# Reading the interface of a minibinder against a DUF3224 protein

The target was a DUF3224 domain-containing protein from Actinomycetes, possibly one domain of a longer chain. Its site lay mostly on β-strands, with a patch of aromatic side chains bordered by polar residues and loops.

Target sequence: MTSTTGTFTVAEFNPQPYSAQVETGLPNGYVLMRKEFSGAISGTAYTQFVFAFDEQRGGTYVAMESFTGSIDGLEGTCNIAHSATATGGDRSHELVIIVPGSGTGALAGISGTGSIVIDTDGTHHLNLDYNIAS

The binder was a 74-residue miniprotein with two helices joined by a long loop.

Starting binder sequence: MKLTKKHKKYLELLELDIIAALRFDEGISVSAFENLGGYEEYFEDADDKKLKELKKIIKKMAKKLIKKNKKRKQ

Predicted complex (target, then binder):
Amino acid sequence: MTSTTGTFTVAEFNPQPYSAQVETGLPNGYVLMRKEFSGAISGTAYTQFVFAFDEQRGGTYVAMESFTGSIDGLEGTCNIAHSATATGGDRSHELVIIVPGSGTGALAGISGTGSIVIDTDGTHHLNLDYNIAS
Amino acid sequence: MKLTKKHKKYLELLELDIIAALRFDEGISVSAFENLGGYEEYFEDADDKKLKELKKIIKKMAKKLIKKNKKRKQ
């Protein structure tokens, strides 16, 4: 298991027209984003971000990211899935997964977990704990 | 500027999208809205003047929401 980190920002924010076929108790949304990563994780990710969420009641998001770039100098692609639930001011059910089977190039066979952390200065970090199977 | 019903609905949806992304720490800053894609597709029949006004409204809304989110965190 190897631990690594990168910082990221959203470079493009592209809301999608979306009408859920079933109306639930929370409004839904769908956004496509491009993220740029710097550090030991460096490159670009394209993110599908979906949610059921309202500012007052909270909700849940699920994201699927397609990453291309380098992780600790290993060049390739992979998918990173993440999600969280927000109620009040708290976050729960936090998940960050490197999707097994999604790696290509030097990232072939990568799997792992992670976290998203915001520094006191507002910098967003993606932390990954990964393994690469032969 | 007089907003159509379609434009008002889009702005409501965009506001929700921004609030959700901020709440879930997706790394949004005002710079993400300098190259805002997709809004032209909602406004295919908007003239250049209307589109320029909508971009200004969007940037102002995003700036306000980002500032509000910083206060919520500390």

All structures and outcomes here were computed, and none was confirmed by experiment. Each round mutated the best design so far, called the reference, and was compared with it. Mutations always refer to the binder.

## Helix 1 and the connecting loop

Round 1 introduced L14M+G38N, which scored about level with the reference and was set aside. Binder L14 had rested against target F13 and P15, whereas methionine kept only P15. Binder G38 had grazed target N14, and asparagine found no lasting partner. Position 14 stayed hydrophobic, which may explain the tolerance.

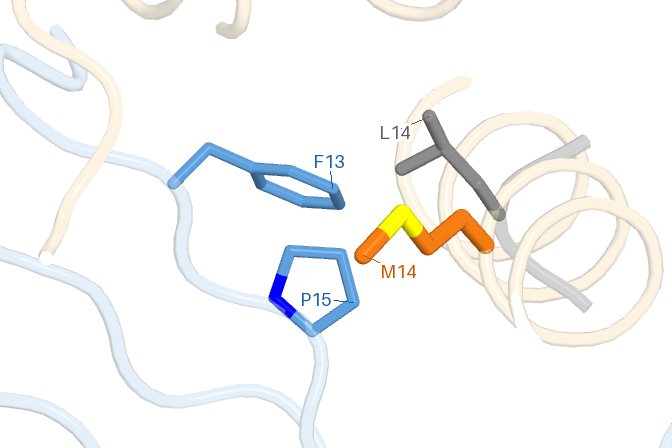
L14M is shown beside target F13 and P15, with the old side chain gray, the new one orange and target residues blue. In every panel, a dashed line is a polar contact in that particular model; the text goes by what most predictions agree on, which may be fewer bonds.

Predicted affinity fell with F24M+A32I in round 2, and the pair was dropped. Binder F24, on helix 1, had nestled among target F49, F53, T60, Y61, A84, T85 and A86. Methionine kept the aromatic neighbors and found others, but lost the stretch from A84 to A86. In the loop, binder residue 32 shifted from target V10 to A11 and F13. A flexible chain may fill the pocket less well than a flat ring, though either mutation could have been responsible.

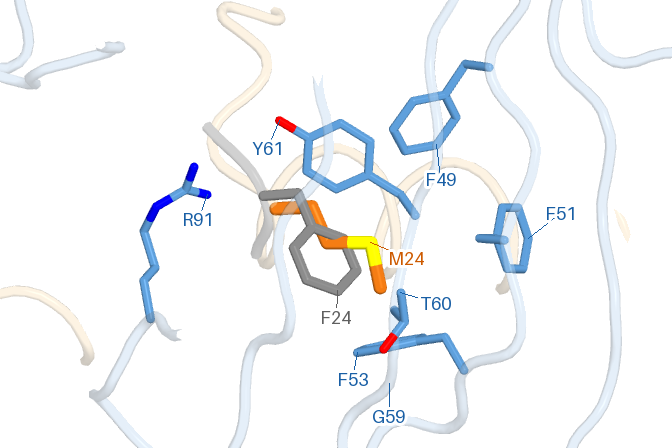
F24M is shown among target F49, F51, F53, Y61 and R91.

In round 3, G37I left predicted affinity essentially unchanged and was not kept. The binder's loop glycine had only brushed target F13, N14 and P15, while isoleucine settled against N14. A hydrocarbon probably gains little from meeting a polar amide.

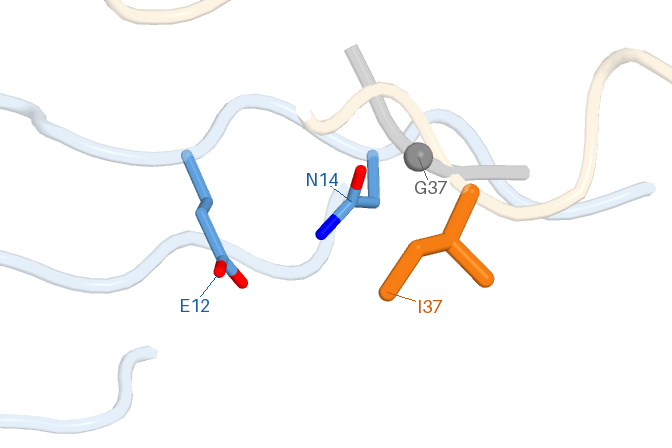
G37I is shown near target E12 and N14.

A21Q+R23F scored below the reference in round 4 and was discarded. On binder helix 1, Q21 added target M33 to alanine's contacts with F13 and F49, placing a polar group in greasy surroundings. Binder F23 still lay against target F53 and A86, but the hydrogen bonds from this position to target G88 and R91 disappeared, as did the salt bridge between binder D25 and target R91. The amide's setting or the lost polar links could each have contributed.

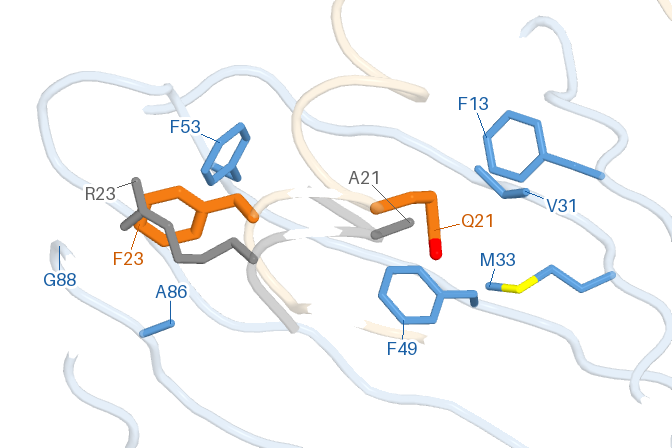
A21Q+R23F is shown with target F13, M33, F49, F53, A86 and G88.

## Helix 2 and the aromatic pocket

Round 5 tested K68R, which scored on a par with the reference, so lysine stayed. Both side chains formed a salt bridge from binder helix 2 to target E55, suggesting that either positive group served.

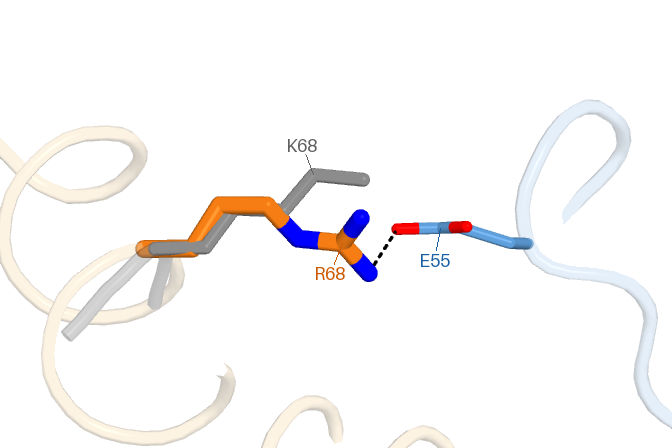
K68R is shown opposite target E55.

With F24V+N35V in round 6, predicted affinity fell, and the reference stood. Valine at binder position 24 reached target F49 and Y61 but none of the ring's other partners. Binder loop residue 35 hardly met the target in either form. An underfilled pocket was the likelier cause, although the mutations were not separated.

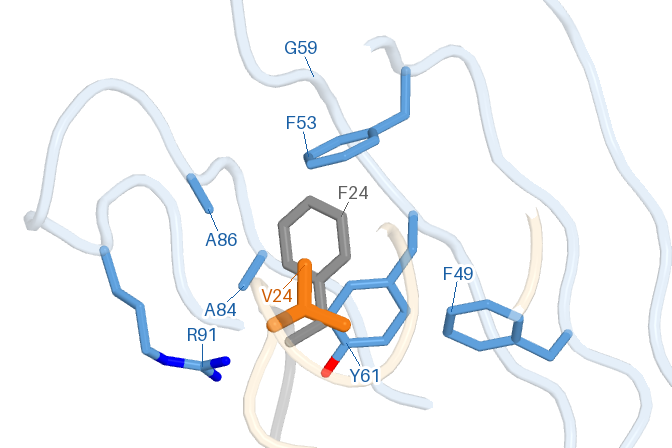
F24V is shown among target F49, F53, Y61, A84 and A86.

## The loop along the target's strand

G27N, in round 7, scored above the reference and was carried forward. Binder G27 had made backbone hydrogen bonds to target V10 and H124. Asparagine preserved the V10 bond, added one to the backbone of target F8, and lay against F8, T9 and H124. Nearby, binder S29 gained its own backbone bond to target V10. A short amide suits the exposed backbone groups of a strand, and here it probably helped align the loop.

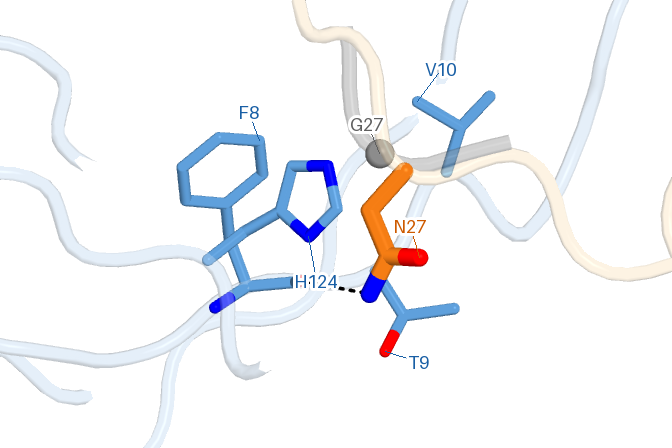
G27N is shown with target F8, T9, V10 and H124.

Round 8 applied G37I to the new reference, with no appreciable change in predicted affinity. Isoleucine again turned a glancing approach to target N14 into steady contact, and again it was not retained.

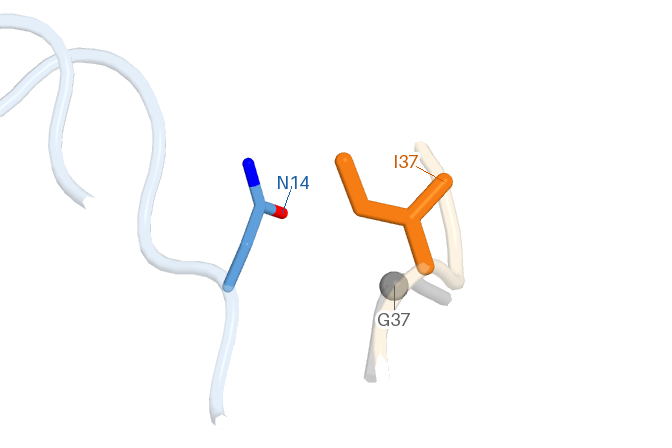
G37I is shown beside target N14.

In round 9, G37H+K73R raised predicted affinity, and both mutations joined G27N in the reference. Binder H37 leaned on target N14, which glycine had only skimmed, while R73 on binder helix 2 touched target I118 just as lysine had. Since isoleucine had also reached N14, contact alone did not explain the gain. Histidine's polar ring may suit that amide better, but the credit could not be divided between the mutations.

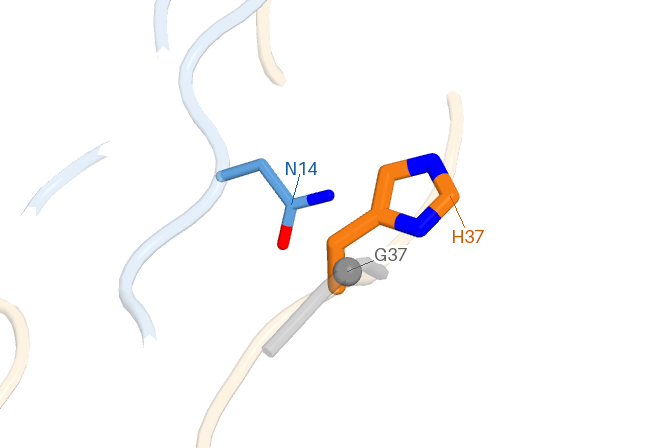
G37H is shown beside target N14.

## Helix 1 on the aromatic face

Round 10 brought A20Y, which scored far below the reference and was rejected. Binder A20 had sat against target F51 and F53. Tyrosine touched both and reached D54 as well, but binder L16 lost target P27 and F51, and binder I19 lost target F53. The large ring appeared to wedge this part of the helix away from a surface where a methyl group had fitted.

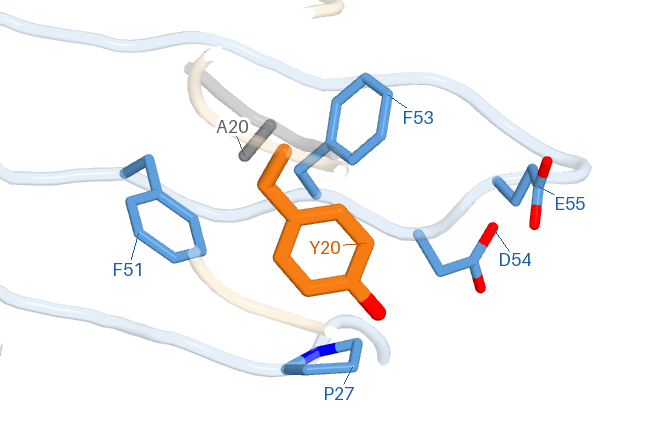
A20Y is shown with target P27, F51, F53 and D54.

Predicted affinity dropped steeply with F24K in round 11, so phenylalanine remained. Of the ring's partners, lysine held only target F49 and Y61, and it brought a positive charge close to target R91. Binder R23 and E26 also lost contacts. Charge repulsion probably compounded poor filling of the pocket, in keeping with the declines in the methionine and valine variants.

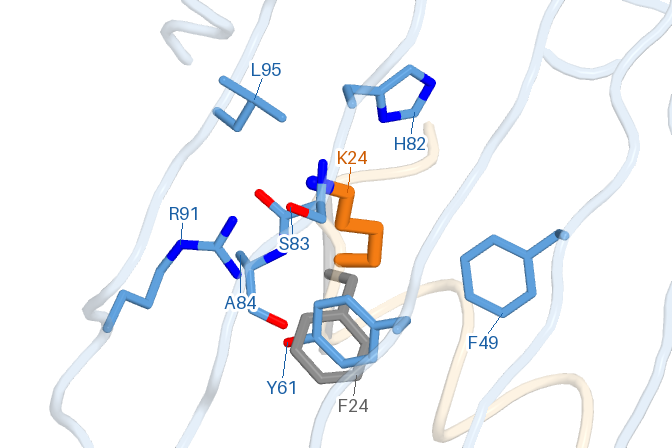
F24K is shown among target F49, Y61, H82, A84 and R91.

L16F+I18L roughly tied with the reference in round 12 and was not adopted. Binder F16 added target F53 to leucine's contacts with P27 and F51, and binder residue 18 stayed on target F13. Elsewhere, binder R23 traded its links to target A86 and G88 for a hydrogen bond to the backbone of target E55. Gains and losses may have canceled.

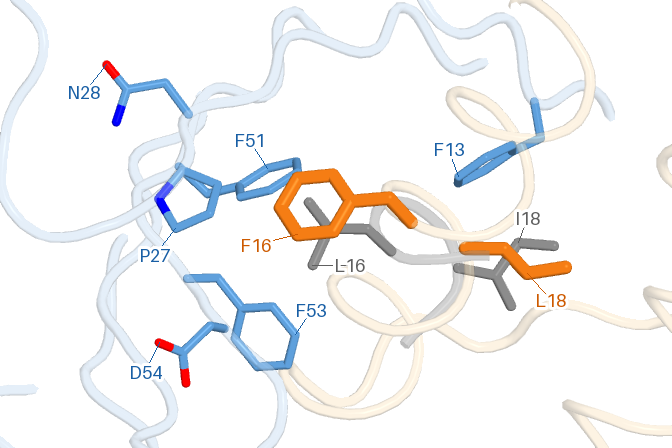
L16F+I18L is shown with target F13, P27, F51 and F53.

## Side chains of the connecting loop

In round 13, Y39R made little difference to predicted affinity and was left behind. Binder Y39 had stretched along target P15, Q16 and P17, whereas arginine met only P15. These peripheral contacts seemed to contribute little.

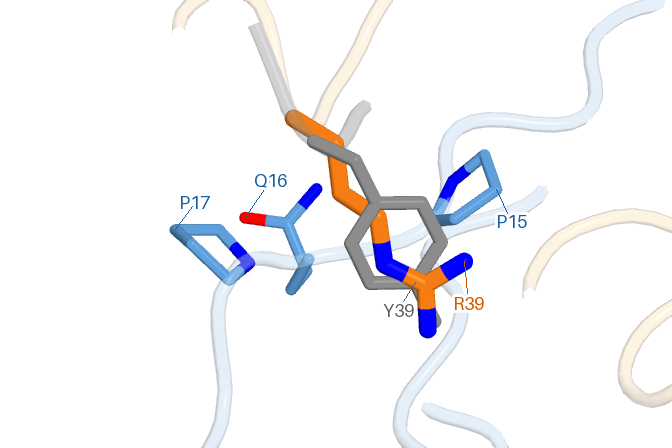
Y39R is shown near target P15, Q16 and P17.

Round 14 made N27R, and predicted affinity fell sharply, leaving asparagine in place. Arginine maintained the backbone bond to target V10 and the contacts with T9 and H124, but lost both the hydrogen bond and the packing with target F8. This supported a specific fit for the short amide. Glycine had also lacked the F8 interactions, so arginine's length or charge may have carried a further cost.

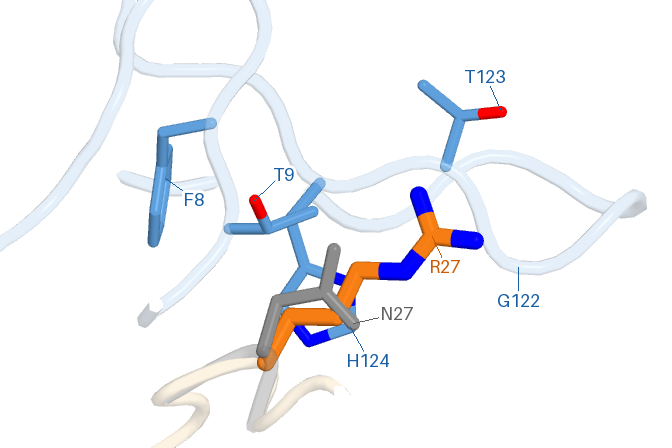
N27R is shown with target F8, T9 and H124.

## The middle of helix 1

D17A scored much like the reference in round 15 and was not taken up. Binder D17 had touched target F13, V31 and F51, and alanine exchanged V31 for P15. The aspartate had formed no salt bridge or hydrogen bond with the target, which may be why its charge was dispensable.

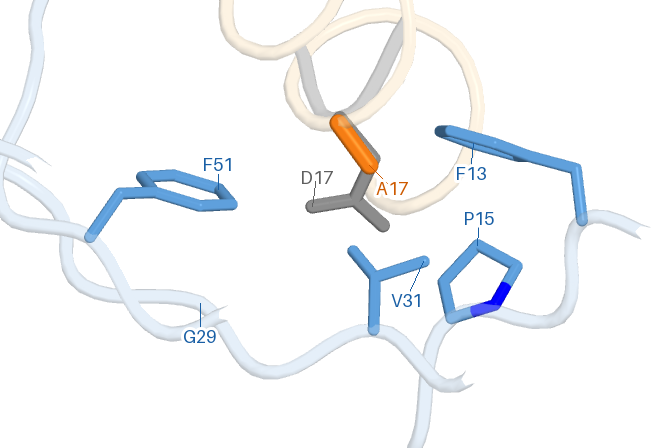
D17A is shown with target F13, P15, V31 and F51.

Round 16 tested L16F alone, and predicted affinity rose, so the mutation was kept. Binder F16 retained target P27 and F51 and extended to F53, plausibly because a broad ring covered this aromatic patch better than leucine. Binder F24 also gained target F51 and G59, although binder D17, A21 and R23 gave up some packing. Round 12 had started from the same reference, which suggests that I18L had masked the benefit, for reasons the contacts did not make clear.

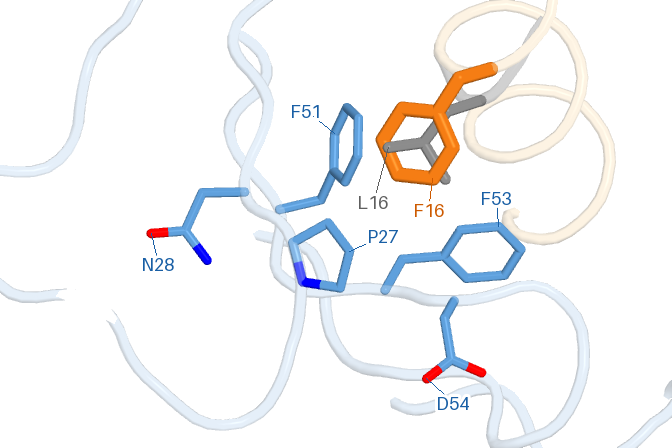
L16F is shown with target P27, F51 and F53.

## The whole interface

The best design combined L16F+G27N+G37H+K73R. It scored far above the starting binder, and its interface was predicted with confidence.

Final binder sequence: MKLTKKHKKYLELLEFDIIAALRFDENISVSAFENLHGYEEYFEDADDKKLKELKKIIKKMAKKLIKKNKKRRQ

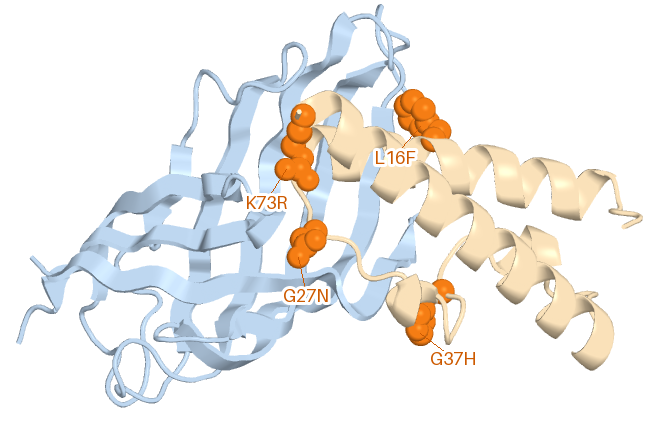
The final complex is shown with the target pale blue, the binder pale orange and the side chains that differ from the start as orange spheres.

Against this target, the predictions favored a helix fitted closely to the aromatic face. That meant phenylalanine at binder position 24 for the pocket around target F49, F53 and Y61, another at 16 over target F51 and F53, and a small alanine at 20 between them. In the binder's loop they favored asparagine at 27, bonded to the target backbone at F8 and V10. Histidine at 37 and arginine at 73 were supported only as a pair. Salt bridges from binder D25, E26 and K68 to target R91, K35 and E55, respectively, bordered this core, though their individual worth was not established.

The predictions argued most strongly against a bulky ring at binder position 20, lysine at 24 and arginine at 27. Paired mutations also cautioned against smaller aliphatic residues at 24, A21Q with R23F, and adding I18L to L16F. The substitutions tried at binder positions 14, 17, 38, 39 and 68 were tolerated but brought no predicted gain.